# Shaping a minibinder for an acyl-CoA thioesterase

To bind a protein surface, a partner must strip water from it and offer something in return. Nonpolar side chains need close neighbours, buried polar groups need hydrogen bonds, and charges need compatible surroundings. The site considered here, on an acyl-CoA thioester hydrolase from Bacillota, mixes all three kinds of chemistry across helices, strands and loops.

Target sequence: MITVVEKVRFYETDMMGIAHHSNHIRWFECGRCEYLAAAGIDLFALLDQGISYPIKSVSCEYISPINYADTIDIETRLVKLSRAQMVFSYRIVHHDDHRLLATGTTQNVFAHKDSGKVARLDEADYKKLQAMYAEDKAAAQAGGGVHGT

Starting sequence of the 88-residue binder: EAPIRRAELREDEDEVELFLEMSDGWTVTLRQRKDEDNGDGWRFSFRAEPNDGEDDDDDVEFRADFEFLPDLLDRLSRLFRALLAARR

Predicted starting complex, target first:
């Protein structure tokens, strides 16, 4: 799991000081980019290879308003991984009181920028993401305490 | 800008859902629901995803990376909330 801390800026809010709904998607992107960097993925090297990871699907649940001057934690977990795709789960948490403010998911597919066709991660990058993915799965299982049959 | 091909409003006791089918092969669902656990509050949510039956081939083009999604989402959420207010 990777946590990014952001302070909500005035231009990110409406006249009532409440963050526009589009900001959550941008905050998810910040968390996703930091997750990849922390895994050791060189994003510039991917771009030089002509590989991008566009959103195939996205969701967001807006649980509580996010206000101007709030400090927020953007928690990003990898919940599905293959050589062709990543699925991320996001939580936006108030930094000071730990209230859950929003949740979301993105499915990102690796694609060749020029053709738009599906691309596959090379072995080295895939193994870097597998290591972080395994940590996220282990943490989720430990925290969940689920007793299945 | 992808034009809206179809729009459908669905309503039951606890939620209102606006379903949008975009001409470029995307579906956007906007939802406002009441949350009993959080008092009198309502919650807004959305989902955007490709239409069914078009993504089973390696030749599928993933060029719709939602470059316009933030602006579209802000416009649609404001419109949807205004429509709900007008219906009261």
């Amino acid at each position: 799991m990777i946590t990014v801390v952001e302070k909500v800026r005035f231009y990110e809010t409406d006249m009532m000081g409440i963050a526009h709904h589009s900001n959550h998607i941008r905050w998810f992107e910040c968390g996703r980019c930091e997750y990849l960097a922390a895994a050791g993925i060189d994003l510039f090297a991917l771009l030089d290879q002509g590989i991008s990871y566009p959103i195939k699907s996205v969701s967001c649940e807006y649980i509580s308003p996010i206000n101007y001057a709030d400090t927020i934690d953007i928690e990003t977990r990898l919940v599905k991984l293959s050589r062709a795709q990543m699925v991320f789960s996001y939580r936006i948490v108030h930094h000071d009181d730990h209230r859950l403010l929003a949740t979301g998911t993105t499915q990102n597919v690796f694609a060749h920028k020029d053709s738009g066709k599906v691309a596959r991660l090379d072995e080295a990058d895939y193994k870097k993401l597998q290591a972080m993915y395994a940590e996220d799965k282990a943490a989720a299982q430990a925290g969940g305490g689920v007793h299945g049959t | 800008e992808a034009p809206i091909r179809r729009a459908e409003l669905r309503e039951d006791e606890d939620e209102v859902e606006l379903f949008l089918e975009m001409s470029d092969g995307w579906t956007v669902t906007l939802r406002q629901r009441k949350d009993e656990d959080n008092g009198d509050g309502w919650r807004f949510s959305f989902r955007a995803e490709p239409n069914d039956g078009e993504d089973d081939d390696d030749d599928v083009e993933f060029r719709a990376d939602f470059e316009f999604l933030p602006d579209l989402l802000d416009r649609l959420s404001r419109l949807f909330r205004a429509l709900l207010a007008a219906r009261r």

All structures and binding effects described here are computed, not measured. Each round applies one or more edits to the best design so far, called the reference. The starting design is the first reference, and it has no reliably predicted position on the target.

## Round 1: p.Phe66Val

Phe66 lies in the binder's helix and has no assignable target contacts. The edit replaces its aromatic ring with a small, branched side chain. Predicted engagement of the target by the p.Phe66Val variant wanes, and the edit is dropped. The binding arrangement remains uncertain, so contacts cannot explain the decline.

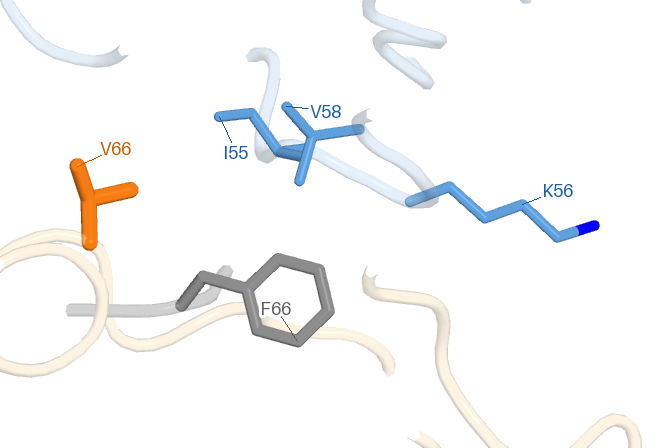
Binder edit p.Phe66Val near target Ile55, Lys56 and Val58, with the old side chain in gray, the new one in orange and target residues in blue. Throughout, dashed lines are the polar contacts of just the one model drawn; some don't hold up in repeat predictions, and the text doesn't count them.

## Round 2: p.Arg47Trp

Arg47, in the binder's fourth strand, has no established partner and is exchanged for a bulky aromatic residue. With p.Arg47Trp, the modelled complex seems more loosely bound, so arginine stays. Tryptophan offers a broad surface for burial, but no dependable placement emerges for it.

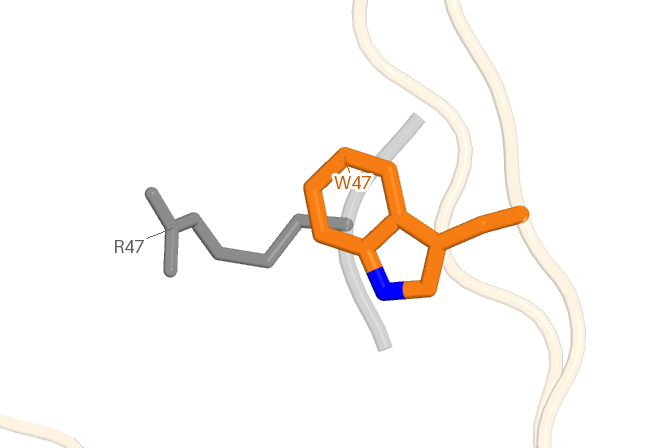
Binder edit p.Arg47Trp, with no target residue near enough to be drawn.

## Round 3: p.Glu49Thr

Binder Glu49 lies further along that strand, also without known contacts. When p.Glu49Thr is applied, contact with the target is expected to weaken, and the reference is kept. Threonine generally suits strands, yet the docking stays unresolved and the cause is unclear.

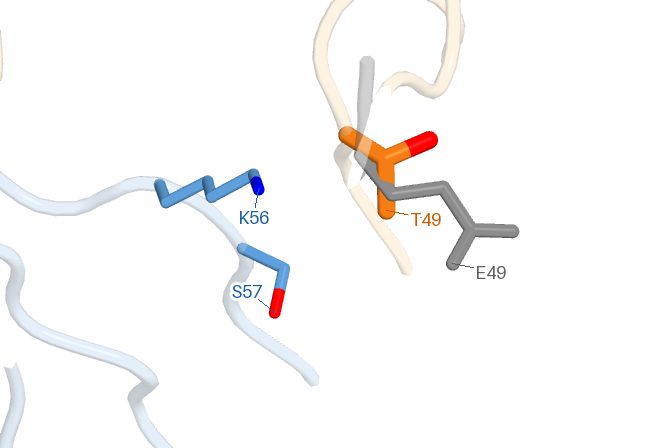
Binder edit p.Glu49Thr beside target Lys56 and Ser57.

## Round 4: p.Phe46Asp

Phe46, another fourth-strand binder residue with no defined partner, gives up its ring for a carboxylate. Computed engagement by the p.Phe46Asp variant declines, and the edit is discarded. No trustworthy contacts appear. Aspartate is a poor strand former and costly to bury, either of which might contribute.

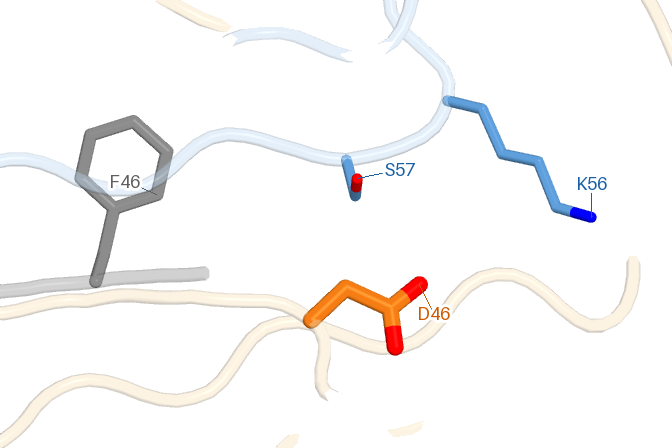
Binder edit p.Phe46Asp beside target Lys56 and Ser57.

## Round 5: p.Arg43Glu

This edit reverses the charge of Arg43, which has no settled contacts from its place early in the binder's fourth strand. With p.Arg43Glu, the predicted complex seems looser, and the starting design remains the reference. Its position is still too uncertain to blame any particular repulsion.

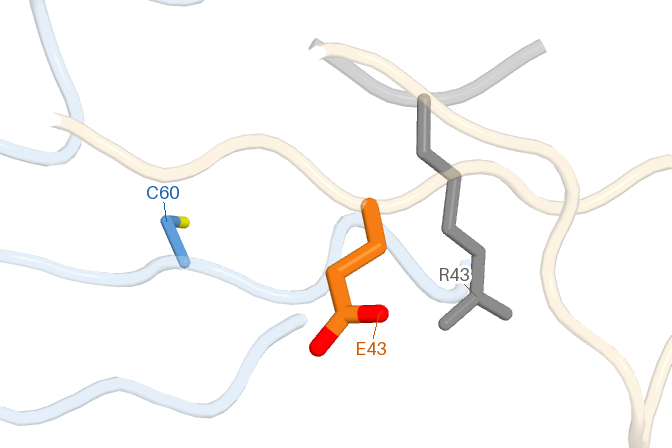
Binder edit p.Arg43Glu beside target Cys60.

## Round 6: p.Phe66Tyr

Binder Phe66, still without assigned contacts, now receives a hydroxyl on its ring. When p.Phe66Tyr is applied, predicted binding persists essentially unchanged, and the edit is not kept.

Tyr66 does have identifiable partners. It rests against target Ile25, Glu29 and Ile55, and hydrogen-bonds to Glu29 and the Ile25 backbone. Plausible local contacts need not improve the complex as a whole.

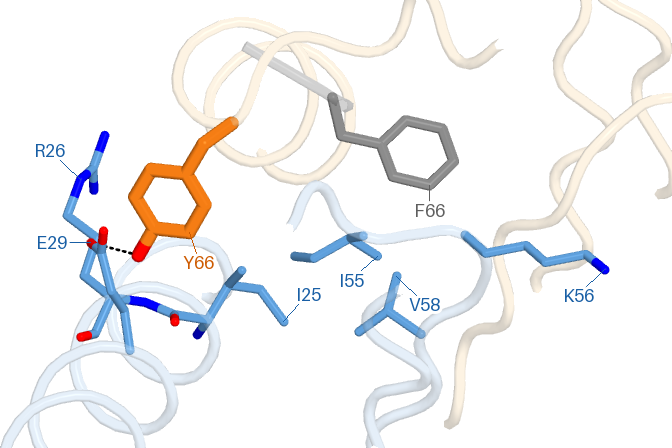
Binder edit p.Phe66Tyr among target Ile25, Arg26, Glu29 and Ile55.

## Round 7: p.Phe66Asp

The same unplaced phenylalanine in the binder's helix becomes a short, acidic residue. Predicted engagement by the p.Phe66Asp variant intensifies, and it becomes the reference.

Asp66 sits close to target Glu29, a like charge that would ordinarily repel it, so the contacts do not explain the gain. Smaller size alone is an unlikely reason, given the result with valine.

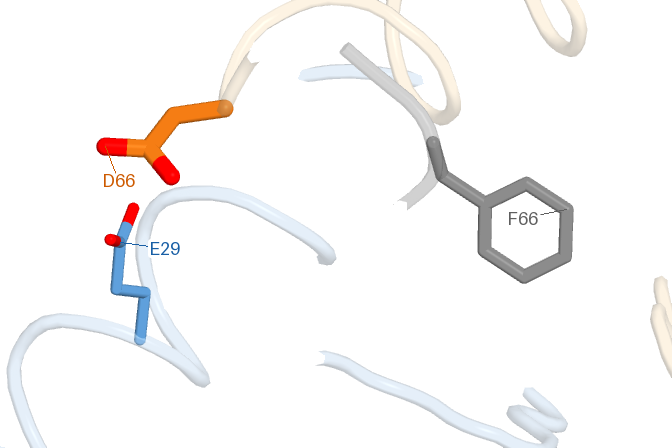
Binder edit p.Phe66Asp beside target Glu29.

## Round 8: p.Ser77Lys

Ser77, in the binder's helix, only grazes target His21. With p.Ser77Lys, the modelled complex seems more loosely bound, and serine is retained. The variant no longer docks in a dependable way. A long, charged side chain may be hard to accommodate here, although no specific clash is established.

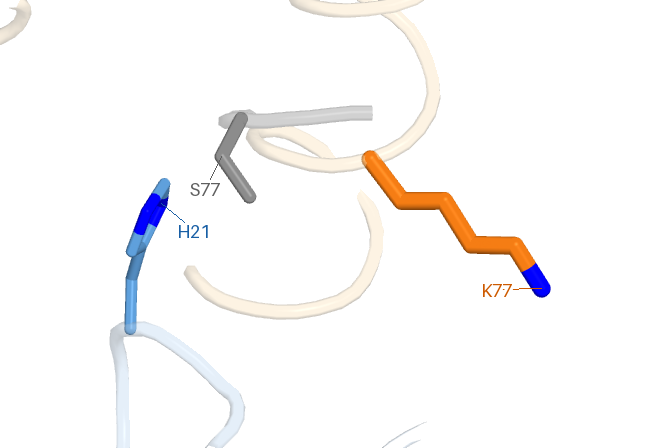
Binder edit p.Ser77Lys beside target His21.

## Round 9: p.Asp74Tyr

Asp74, also in the binder's helix, hydrogen-bonds to target Ser22. When p.Asp74Tyr is applied, contact with the target is predicted to stay about the same, so the reference stands.

Tyr74 trades that bond for packing against target His20. Elsewhere, binder Asn38 bonds to the target Ile63 backbone and binder Glu61 meets target Gly116, while binder Arg43 and Phe62 lose touch with target Ile63 and Pro54, respectively. Gains and losses may simply cancel.

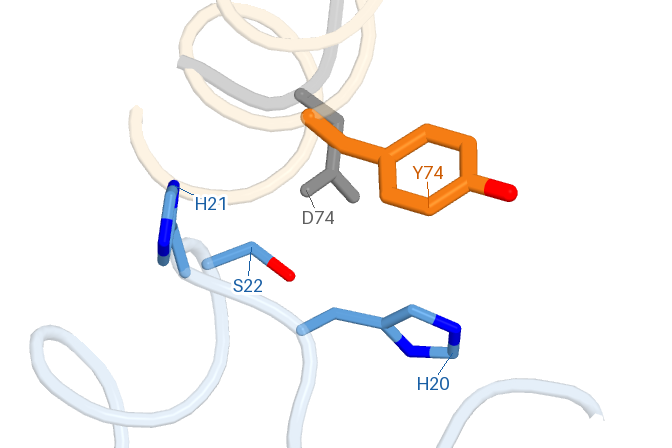
Binder edit p.Asp74Tyr near target His20, His21 and Ser22.

## Round 10: p.Glu61Val

The binder's Glu61 occupies a loop and makes no lasting contact with the target. Computed engagement by the p.Glu61Val variant strengthens, and the edit is carried forward.

Val61 nestles among target Val109, Ala111 and Val118, and forms a main-chain hydrogen bond with Gly116. This nonpolar patch probably suits valine because it can be covered without burying a charge. Binder Asn38 also gains a bond to the target Ile63 backbone, while binder Phe62 leaves target Pro54 and Lys56.

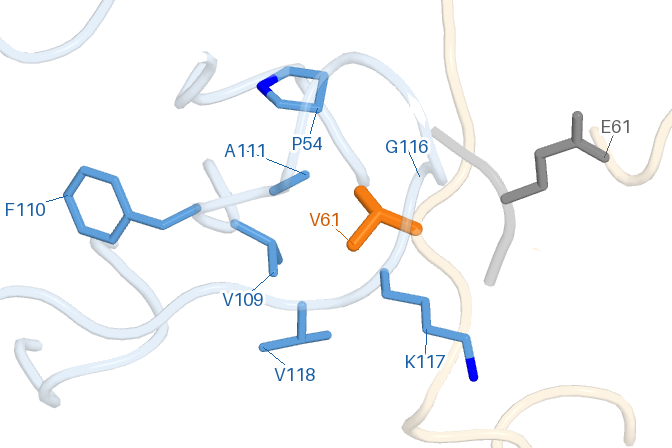
Binder edit p.Glu61Val among target Pro54, Val109, Ala111, Gly116 and Val118.

## Round 11: p.Pro70Ser

Pro70, in the binder's helix, lies against target Ile25 and Arg26. With p.Pro70Ser, the predicted complex seems just as tightly bound, and the edit is set aside.

Ser70 hydrogen-bonds to the target Ser22 backbone. Binder Ala64 gains a main-chain bond with target Ile55, and binder Asp66 settles against target Ile25 and Glu29. These additions may only offset the loss of proline's nonpolar packing.

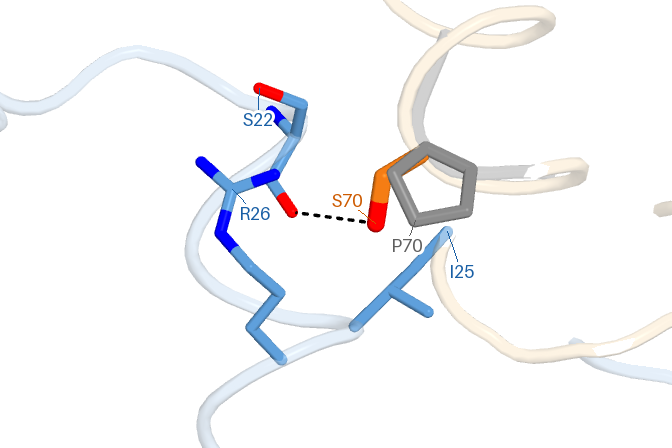
Binder edit p.Pro70Ser near target Ser22, Ile25 and Arg26.

## Round 12: p.Pro70Ala

Binder Pro70, still against target Ile25 and Arg26, is now replaced by alanine. When p.Pro70Ala is applied, contact with the target is expected to strengthen, giving a new reference.

Ala70 keeps both neighbours and adds target Ser22. Binder Val61 closes on target Gly116, and binder Asp66 on target Glu29. The bond between binder Ala64 and target Ile55 appears again, but serine produced it too, so it cannot alone explain the gain. Alanine probably succeeds by favouring a helix while preserving nonpolar contact.

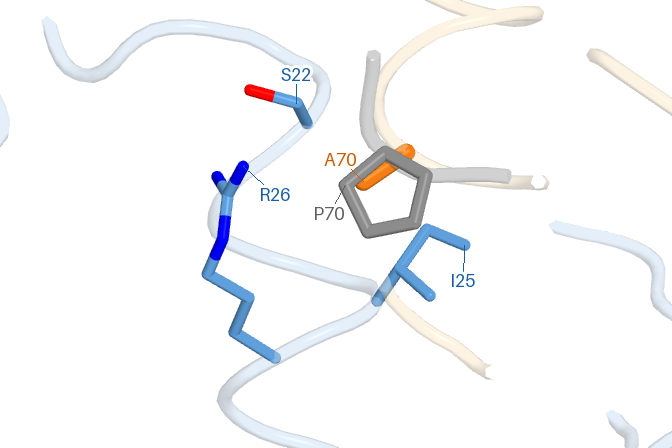
Binder edit p.Pro70Ala near target Ser22, Ile25 and Arg26.

## Round 13: p.Leu69Ile

The neighbouring binder residue, Leu69, touches target Ile55 and Val58. Modelled engagement by the p.Leu69Ile variant intensifies, and the edit is kept.

Ile69 retains those partners and also reaches target Ile25, although binder Val61 loses its packing with target Gly116. Leucine and isoleucine are isomers, so the likely advantage is shape: branching nearer the backbone seems to fit this hydrophobic cluster better.

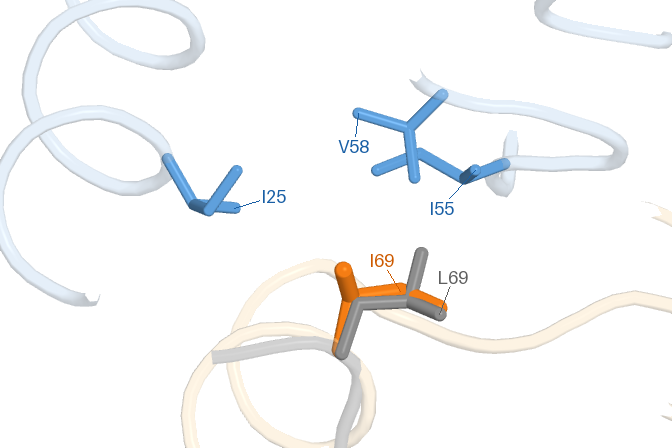
Binder edit p.Leu69Ile among target Ile25, Ile55 and Val58.

## Round 14: p.Arg43Tyr

Binder Arg43, in the fourth strand, now lies against target Glu61 and Ile63. With p.Arg43Tyr, the computed complex seems more tightly bound, and this variant becomes the reference.

Tyr43 only brushes target Tyr62, but the binder shifts position and its Phe46 meets target Val58. Binder Ser45 and Arg47 part from target Glu61 and Ser59, respectively, and binder Asp55 loses a salt bridge with target Lys56. The benefit may come from this reseating, since tyrosine's own contacts explain little.

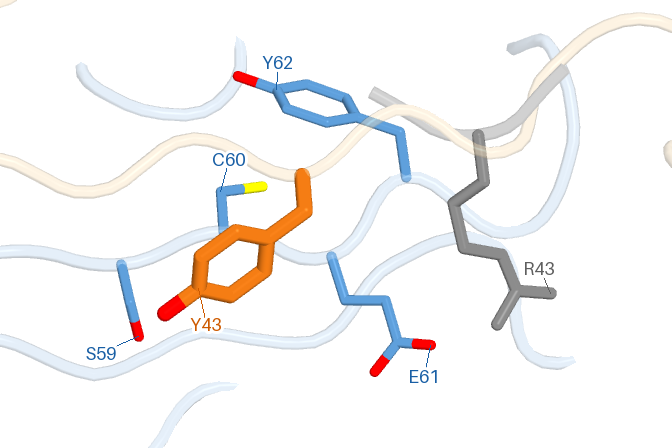
Binder edit p.Arg43Tyr near target Ser59, Cys60, Glu61 and Tyr62.

## Round 15: p.Arg47His + p.Pro50Tyr + p.Asp55Ile

In the binder's fourth strand, Arg47 has no persistent partner and Pro50 just skims target Lys56, as does Asp55 in the following loop. When all three edits are applied, predicted contact with the target strengthens, and all are carried forward.

His47 hydrogen-bonds to the target Val58 backbone. Tyr50 forms main-chain bonding with target Lys56, plausibly helped by the amide hydrogen that proline lacks. Ile55 lies against target Lys56, Gln85 and Val109, offering nonpolar surface in place of a charge. Binder Arg31 also gains a salt bridge with target Glu61, and binder Glu49 meets target Ser57. Because the edits arrive together, none can be credited individually.

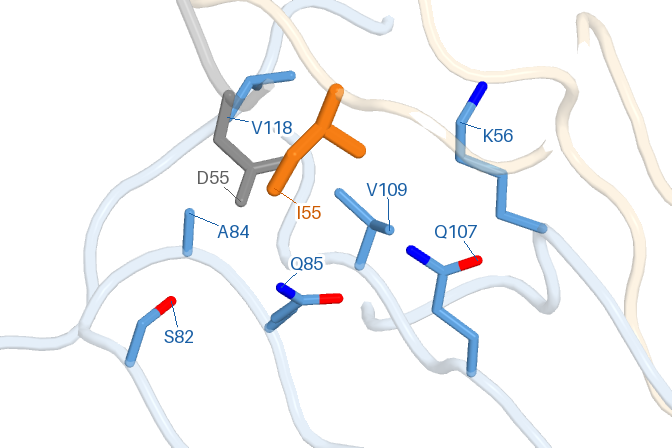
Binder edit p.Asp55Ile near target Lys56, Gln85, Gln107 and Val109.

## Round 16: p.Asp66His

Asp66, in the binder's helix, still presses against the like charge of target Glu29, but by now also forms a salt bridge with target Arg32. Predicted engagement by the p.Asp66His variant persists about unchanged, and aspartate stays.

His66 rests against target Arg26 and Glu29, and binder Asp74 bonds to target Ser22. Binder Trp26, Arg31 and Leu73 lose their respective contacts with target Ile55, Glu61 and Ser22. Relief from repulsion may be balanced by the lost salt bridges and packing.

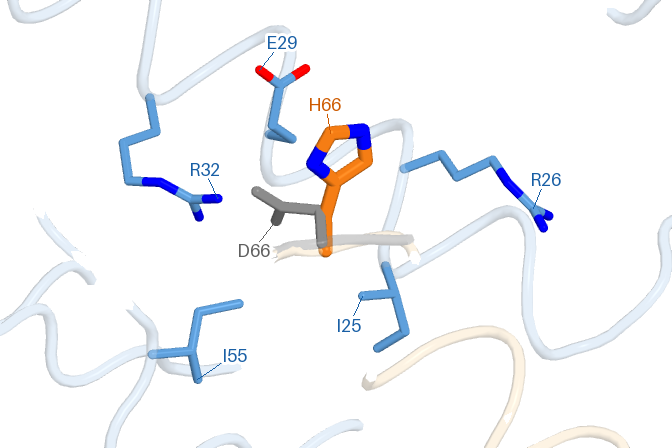
Binder edit p.Asp66His near target Arg26, Glu29 and Arg32.

## The resulting design

The best design is the reference from round 15, which carries p.Arg43Tyr + p.Arg47His + p.Pro50Tyr + p.Asp55Ile + p.Glu61Val + p.Phe66Asp + p.Leu69Ile + p.Pro70Ala. It is predicted to bind far better than the start, through a confidently modelled interface.

Final binder sequence: EAPIRRAELREDEDEVELFLEMSDGWTVTLRQRKDEDNGDGWYFSFHAEYNDGEIDDDDVVFRADDEFIADLLDRLSRLFRALLAARR

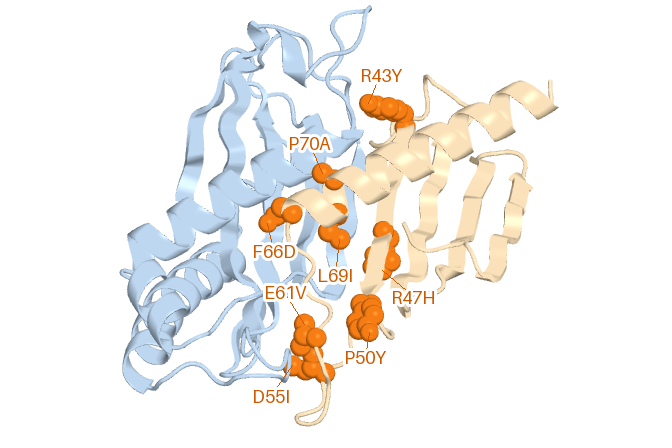
The final complex, with the target in pale blue, the binder in pale orange and side chains that differ from the start as orange spheres.

## What the target wants from a binder

The predictions favour a binder strand that pairs with the target's strand from Lys56 to Tyr62, using the backbones of binder Tyr43, Phe44, Phe46, Ala48 and Tyr50. Aromatic side chains suit this segment. In the final model, Tyr43 spreads over target His21 and Tyr62 through Pro65, while Phe46 covers target Ile25 and Val58.

They also favour compact nonpolar side chains at the hydrophobic patches. In the binder's loop, valine at 61 fits target Val109, Ala111 and Val118, with Ile55 nearby. In its helix, isoleucine at 69 bridges target Ile25, Ile55 and Val58, and alanine at 70 fits against target Ser22.

Complementary charges complete the modelled interface: binder Arg31, Asp57, Asp66 and Glu67 pair with target Glu61, Arg120, Arg32 and Arg26, respectively. Position 66 accepts histidine about as well as aspartate, so its negative charge seems dispensable.

The predictions disfavour glutamate at binder position 61, lysine at 77, and proline or serine in place of alanine at 70. Glu43, Asp46, Trp47, Thr49 and Val66 also fare poorly, but they were tried only before the binder had a defined position, so they are weaker guides to this interface.